Designing a helical minibinder for a bacterial DUF6036 protein

This site on a bacterial DUF6036 domain-containing protein mixes acidic and basic side chains with hydrophobic ones across loops, strands and helices. A binder that covers it displaces water from charged groups and must compensate for that cost.

Target sequence: MGMDKQQLVDYFARVDQQLTQPAELLIYGSAAFILLDEENRTSLDLDVAGPYSKLDFDEFCQASRLAGLEVNPIDPGAPEHVEWISGARLCLAAPHTTETITLWQGRHLVVKTVGSADLVASKLIRYDPIDQGDVRYLVHQSRMTHDDVVKAVERLPAGFRQDALVRENLGNLAMDMKSWTKEA

Starting binder, 68 residues: MTEDERTDLRLEQTAGYYDALLRHRRAKLAGSSDEARRRDIRASIRRVEGMAERNRRELAALRARVAQ

Here is the predicted structure of the unmutated complex.
């Protein structure tokens, strides 16, 4: 269950066909990792950083519904959907403080994410085993150093970068990265 | 949707997020025996509880104002 890379790409193409105005969607979470070619991963959610996306919200919501995903559906049990994330829930560095990566581009729709270290930092709020797998993939794929992630954590919103467990998970990551290197 | 309705929805979603994060943190605490780690988890719980309380107060204030 969930969406793989091809399903996400097909969805973006369908959204693009419905749009009449330029739209920039800034995403993160597991969908971003999938679009960065993490294998054997699916996502129920497309996590969108609402404040960092540049689009007509009503047009996007209609395009997304027509393309097959409801935005923040109210009904319980909606399976795959777009999660429009804003305010205190947004555990992601602002794109003007870091680099961005284009994940997909159509006629009207551009899908972007933040840099790899910032995606890793966003996983440290929970750092559960599934997150550790995502982080391991991206650390390896981008040849990331622990210092890269230390700097990325400093770019997180204050509510997350000051969290004691986020700081502990940053330390745990240093140990995990050493372990992953020995397994190679 | 009005601005007040958008804000109400955002605050409700934020409340749900904090509830889920607290459940996560409490599960981590229950599964940890290392005292330094337990101290960090408890600090995180207190911080999230504070944010959740501020969010509840903001939501309550909004609803009180709208009801007038």
């Amino acid at each position: 269950m969930g969406m793989d890379k091809q399903q996400l790409v097909d969805y973006f193409a369908r959204v693009d066909q419905q749009l009449t105005q330029p739209a920039e969607l800034l995403i993160y979470g597991s969908a971003a990792f999938i679009l960065l070619d993490e294998e054997n991963r699916t996502s129920l959610d497309l996590d969108v950083a609402g404040p960092y996306s540049k689009l007509d919200f009503d047009e996007f919501c209609q395009a997304s519904r027509l393309a097959g995903l409801e935005v923040n559906p109210i009904d319980p049990g909606a399976p795959e959907h777009v999660e429009w994330i804003s305010g205190a829930r947004l555990c992601l560095a602002a794109p003007h403080t870091t680099e961005t990566i284009t994940l997909w581009q159509g006629r009207h729709l551009v899908v972007k994410t933040v840099g790899s270290a910032d995606l890793v930092a966003s996983k440290l709020i929970r750092y559960d085993p599934i997150d550790q797998g995502d982080v391991r993939y991206l650390v390896h794929q981008s040849r990331m150093t622990h210092d890269d992630v230390v700097k990325a954590v400093e770019r997180l919103p204050a509510g997350f970068r000051q969290d004691a467990l986020v700081r502990e998970n940053l330390g745990n990551l240093a140990m995990d990265m050493k372990s992953w290197t020995k397994e190679a | 949707m009005t601005e007040d309705e958008r804000t109400d929805l955002r605050l409700e979603q934020t409340a749900g997020y904090y509830d889920a994060l607290l459940r996560h943190r409490r599960a981590k605490l229950a599964g940890s025996s290392d005292e330094a780690r337990r101290r960090d988890i408890r600090a995180s719980i207190r911080r999230v509880e504070g944010m959740a309380e501020r969010n509840r107060r903001e939501l309550a204030a909004l609803r009180a104002r709208v009801a007038q």

All structures and outcomes here are computed rather than measured, with each effect drawn from a comparison of predicted interfaces.

Each variant is made from and judged against the template, the best design so far. In the starting template, binder helix 1 pairs Arg25 with target Asp163, and His24 and Lys28 with target Asp128. On helix 2, Arg37, Ser44 and Arg47 reach target Glu168, Asp163 and Gln162, respectively.

The binder with glutamine in place of His24, valine in place of Arg47 and glutamine in place of Glu49 is predicted to greatly underperform the template. Position 24 trades its hydrogen bond to target Asp128 for one to the backbone of target Arg126, and binder Lys28 loses its salt bridge. Val47 gives up the bond to target Gln162, while position 49 has no stable contact either way. The lost polar links probably outweigh the new packing along helix 1.

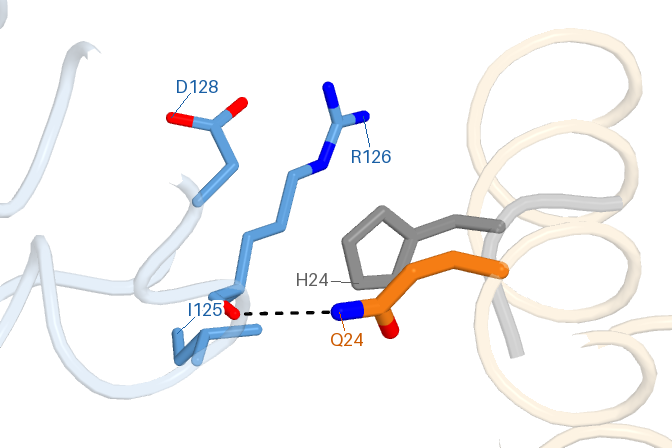
Glutamine (orange) in place of His24 (gray), with target Ile125, Arg126 and Asp128 (blue). Here and below, any dashes link polar atoms that lie close in one sampled model; a bond that most other predictions lack is treated as absent in the text.

With phenylalanine in place of Ile41, asparagine in place of Ser44 and alanine in place of Arg47, the target is expected to be bound far worse. No reliable binding position emerges. The edits alter two hydrogen-bonding residues on helix 2 and add bulk beside target Leu165, any of which could be responsible.

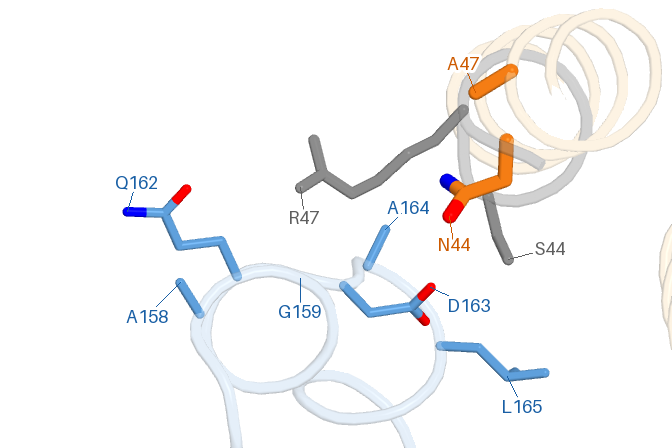
Asparagine in place of Ser44 and alanine in place of Arg47, with target Gln162 and Asp163.

For the variant with glutamate in place of His24 and lysine in place of Arg47, predicted affinity declines sharply. Its placement is uncertain, but glutamate could repel target Asp128, the histidine's former partner, and lysine may not reproduce arginine's bond to target Gln162.

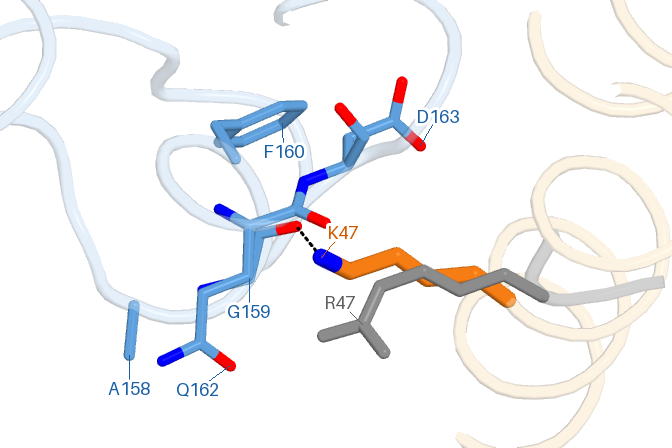
Lysine in place of Arg47, with target Gly159, Gln162 and Asp163.

Arginine in place of Lys28, methionine in place of Arg37 and valine in place of Met51 are predicted to make the binder far less potent at binding. The complex cannot be modelled with confidence. Methionine cannot keep the salt bridge to target Glu168, although reshaping the charge facing target Asp128, or the side chain grazing target Gly159, may also matter.

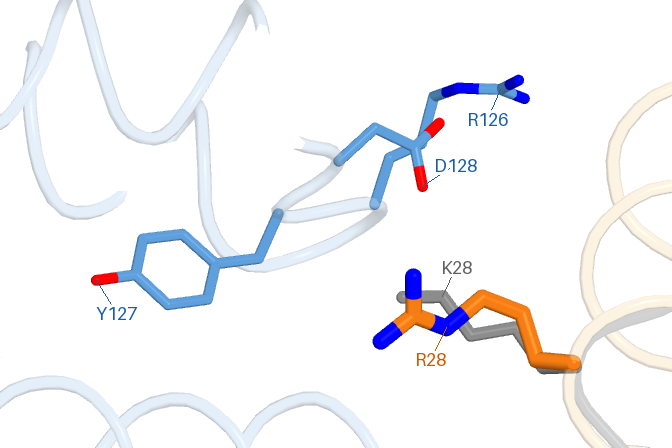
Arginine in place of Lys28, overlaid on the template's pose, with target Arg126, Tyr127 and Asp128.

Asparagine in place of Gln13 and leucine in place of Arg25, evaluated together, badly hurt predicted binding and leave the binder's position unresolved. Gln13 only rests against target Asn72, whereas Arg25 engages the target's Asp163, Leu165 and Ile125 backbone. Losing the arginine therefore seems the likelier cause.

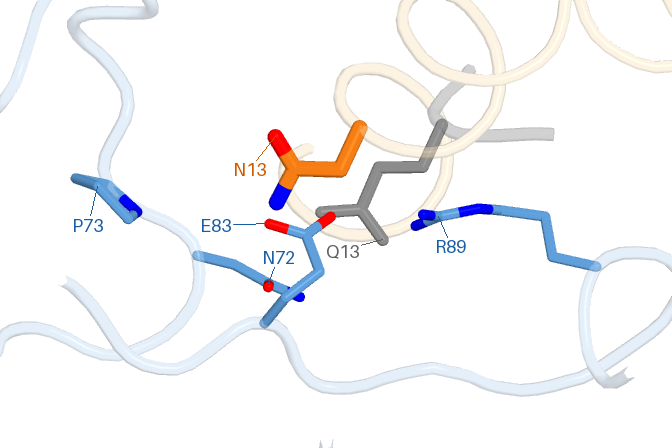
Asparagine in place of Gln13, with target Asn72, Pro73, Glu83 and Arg89.

What methionine in place of Arg25 and arginine in place of Ala43 produce is much weaker predicted binding, again without a dependable structure. Methionine is long and flexible but has no charge to offer target Asp163. The new arginine also adds bulk where alanine just brushes target Ala164.

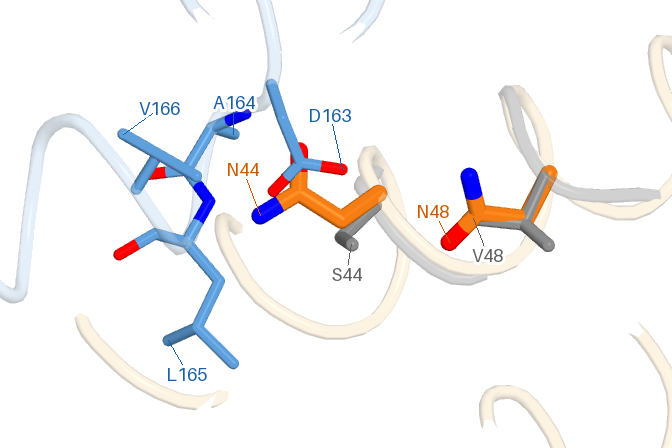
Asparagine in place of Ser44 and Val48, overlaid on the template's pose, with target Asp163, Ala164 and Leu165.

The binder with asparagine in place of both Ser44 and Val48, tried just before that methionine variant, is predicted to fall far short of the template, with no trustworthy placement. Ser44 hydrogen-bonds to target Asp163 and Val48 skims the same residue, so the two amides may fit poorly around this carboxylate.

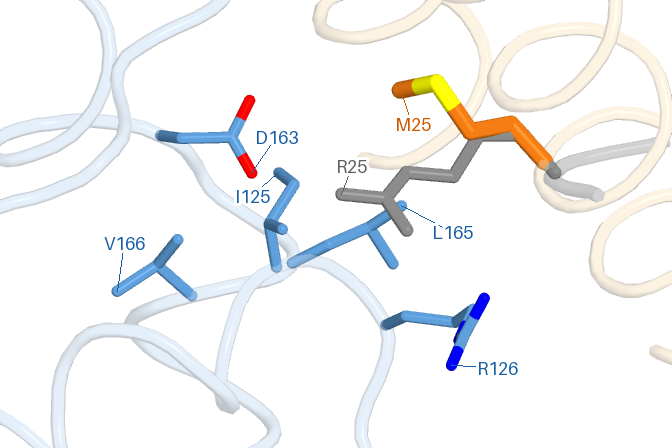
Methionine in place of Arg25, with target Ile125, Asp163 and Leu165.

With leucine in place of Tyr18 and threonine in place of Ser44, the target is expected to be bound much less well. Leu18 loses a glancing contact with target Ala88. Thr44 keeps a hydroxyl but not the bond to target Asp163, perhaps because branching restricts its orientation. Binder Lys28 also loses its salt bridge.

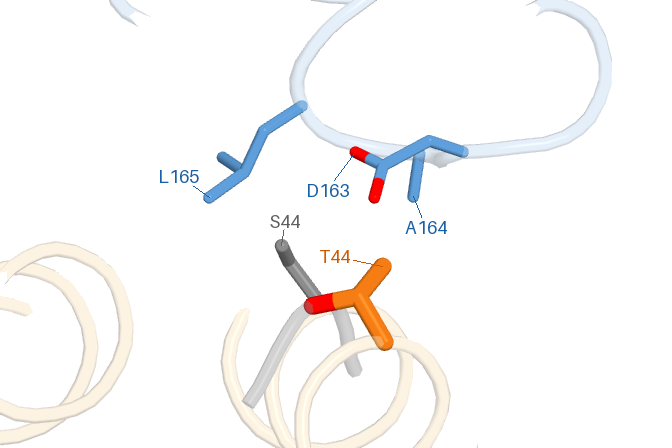
Threonine in place of Ser44, with target Asp163, Ala164 and Leu165.

For the variant with glutamine in place of Arg25 and isoleucine in place of both Arg47 and Val48, computed affinity drops steeply. The new contacts are uncertain, but removing two positive side chains beside target Asp163 plausibly leaves that acid poorly compensated.

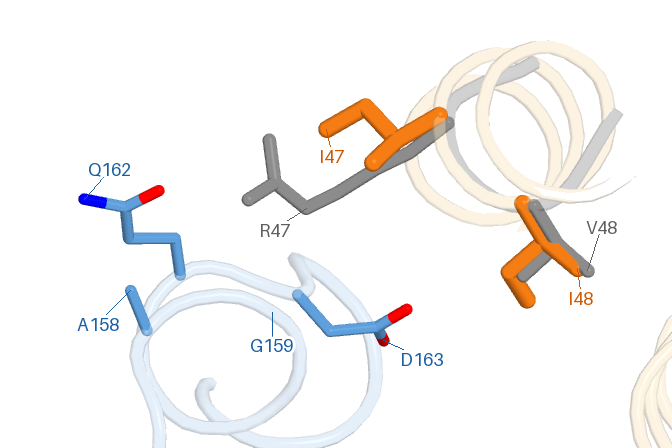
Isoleucine in place of Arg47 and Val48, overlaid on the template's pose, with target Gln162 and Asp163.

Valine in place of Ile41 and arginine in place of Ser44 are predicted to make a far less potent binder. It docks differently, with Arg44 reaching target Asp37, Glu39 and Tyr137, and Val41 grazing target Gln141. Despite its attractive charge, arginine may be too large for serine's place beside target Asp163.

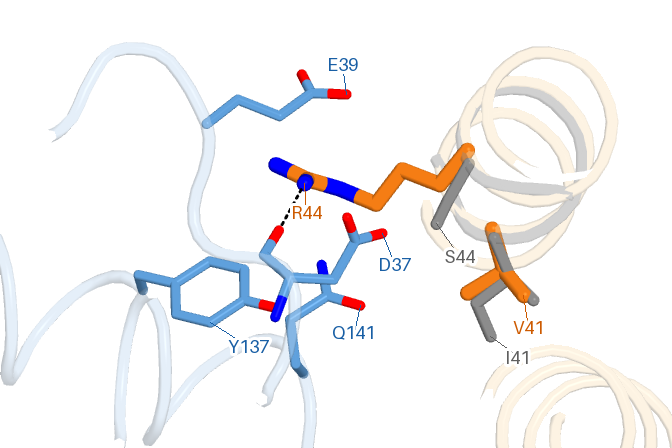
Arginine in place of Ser44 and valine in place of Ile41, with the template overlaid on the new pose by target Asp37, Glu39, Tyr137 and Gln141.

Glutamine in place of Arg10 and arginine in place of Gln13, evaluated together, help predicted binding. Where Gln13 simply leans on target Asn72, Arg13 adds hydrogen bonds to the target's Asn72, His81 and Pro73 backbone, plus a salt bridge to its Glu83. Position 10 barely engages before or after. Arginine's reach and multiple donors probably explain the gain, though neither edit is tested alone. Both enter the template.

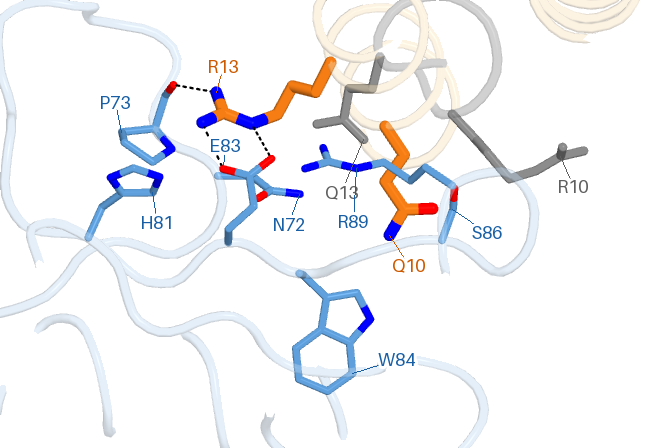
Arginine in place of Gln13 and glutamine in place of Arg10, with target Asn72, His81, Glu83 and Trp84.

What phenylalanine in place of both Arg6 and Tyr18, with asparagine in place of Asp40, produces is tighter predicted binding. Phe6 gives up a salt bridge to target Asp58 but lies against two target aromatics, Phe57 and Trp84. Phe18 exchanges a backbone bond at target Ala88 for packing against target Arg89. Asn40 hydrogen-bonds to target Glu168, which aspartate would tend to repel. Binder Gln10 also gains a bond to the backbone of target Trp84. Any of these may contribute, and all three edits join the template.

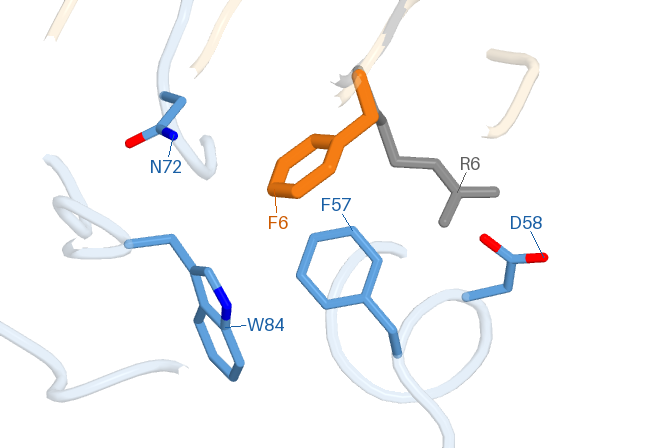
Phenylalanine in place of Arg6, with target Phe57, Asp58 and Trp84.

The binder with arginine in place of Gln10, phenylalanine in place of Tyr17 and leucine in place of Arg25 is predicted to trail this template by a wide margin. Position 10 shifts its hydrogen bond from target Trp84 to Ser86, and Phe17 preserves the packing against target Arg89. Leu25 loses both the salt bridge and the backbone bond, and binder His24 loses its bond to target Asp128, again suggesting that Arg25 is an anchor.

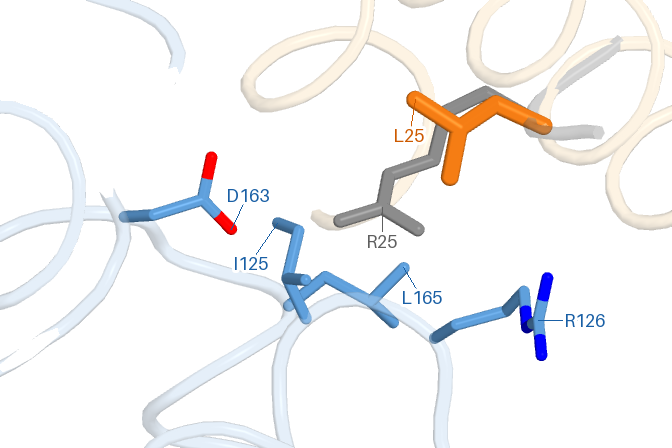
Leucine in place of Arg25, with target Ile125, Asp163 and Leu165.

With valine in place of Leu9 and phenylalanine in place of Tyr17, the target is expected to be bound about as well as before. Val9 still meets target Asn72 and Ile74, and Phe17 still covers target Arg89, so the tyrosine hydroxyl appears dispensable. The template is unchanged.

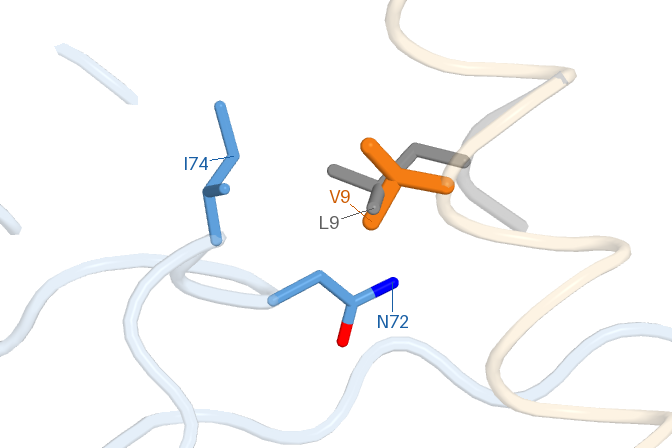
Valine in place of Leu9, with target Asn72 and Ile74.

For the variant with leucine in place of Gln10 and aspartate in place of Ala43, predicted affinity holds roughly steady. Leu10 loses the bond to target Trp84 but stays against target Ser86, and Asp43, like alanine, hardly reaches target Ala164. Added packing elsewhere may offset the lost bond. Neither edit is kept.

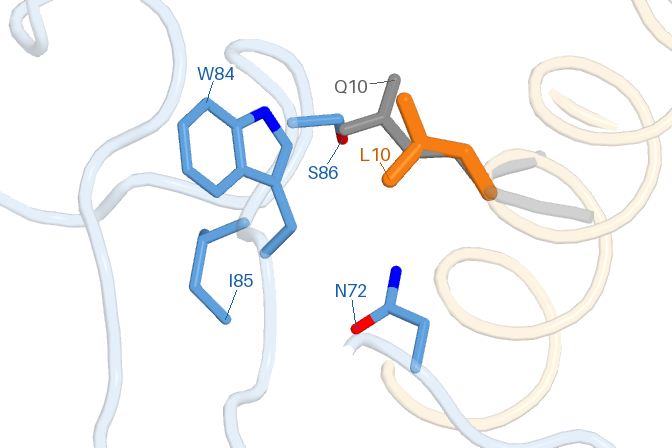
Leucine in place of Gln10, with target Trp84 and Ser86.

Glutamate in place of Arg13, serine in place of Asn40 and alanine in place of Ser44 are predicted to make the binder less potent at binding. Glu13 finds a salt bridge with target Arg89, but loses arginine's network and brings negative charge beside target Glu83. Ser40 and Ala44 give up the bonds to target Glu168 and Asp163, so the cost may be shared.

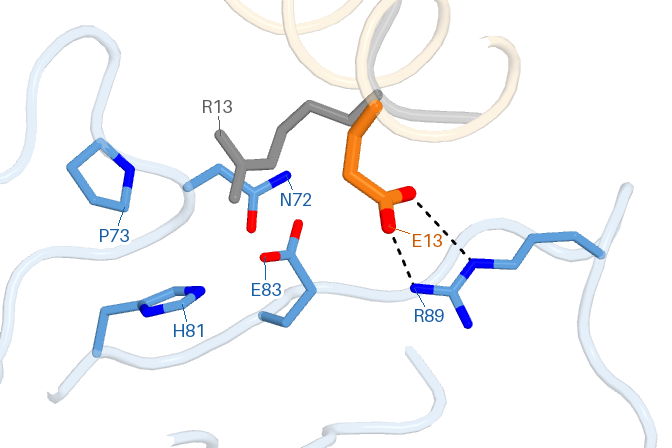
Glutamate in place of Arg13, with target His81, Glu83 and Arg89.

Glutamine in place of Arg13, valine in place of Leu21 and leucine in place of Arg25, evaluated together, severely hurt predicted binding. Gln13 keeps bonds to target Asn72 and Pro73 but loses target His81 and Glu83. The shorter Val21 no longer packs against target Ile125 and Arg126, and Leu25 only grazes target Leu165. Helix 1 apparently loosens at several points at once.

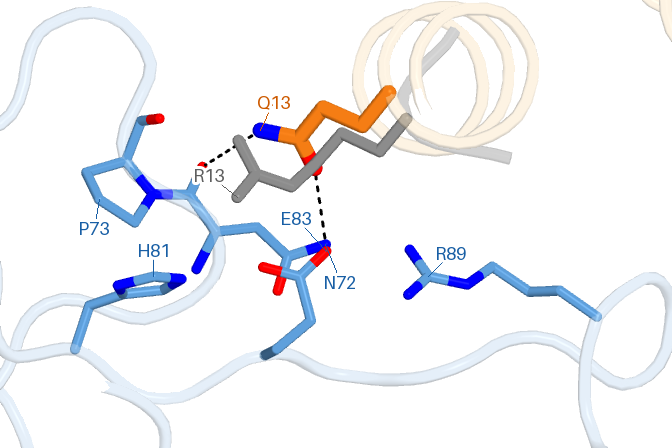
Glutamine in place of Arg13, with target Asn72, Pro73, His81 and Glu83.

The best design carries Phe6, Gln10, Arg13, Phe18 and Asn40. Its interface is confidently modelled, and it is predicted to bind far better than the starting binder.

Final sequence: MTEDEFTDLQLERTAGYFDALLRHRRAKLAGSSDEARRRNIRASIRRVEGMAERNRRELAALRARVAQ

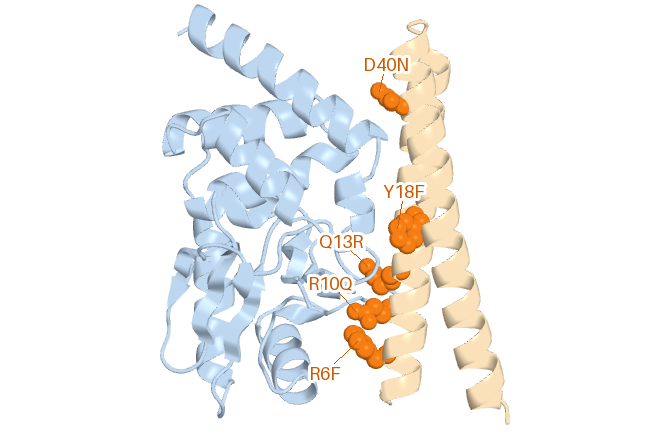
The final complex, with the target pale blue, the binder pale orange and the changed side chains as orange spheres.

The predictions favor a binder that gives the target's acids well-placed partners: Arg13 for target Glu83, Arg25 and a small Ser44 for target Asp163, His24 and Lys28 for target Asp128, and Arg37 and a neutral Asn40 for target Glu168. Binder Arg47 adds a bond to target Gln162. Packing comes from an aromatic ring at position 6 against target Phe57 and Trp84, rings at 17 and 18 against target Arg89, and leucine at 21 against target Ile125. Valine at 9, leucine at 10 and phenylalanine at 17 appear tolerated. Although these edits come in groups, the predictions argue against removing arginine from 25 or 47, enlarging Ser44, or placing acids at 13 or 24, where they face the target's own.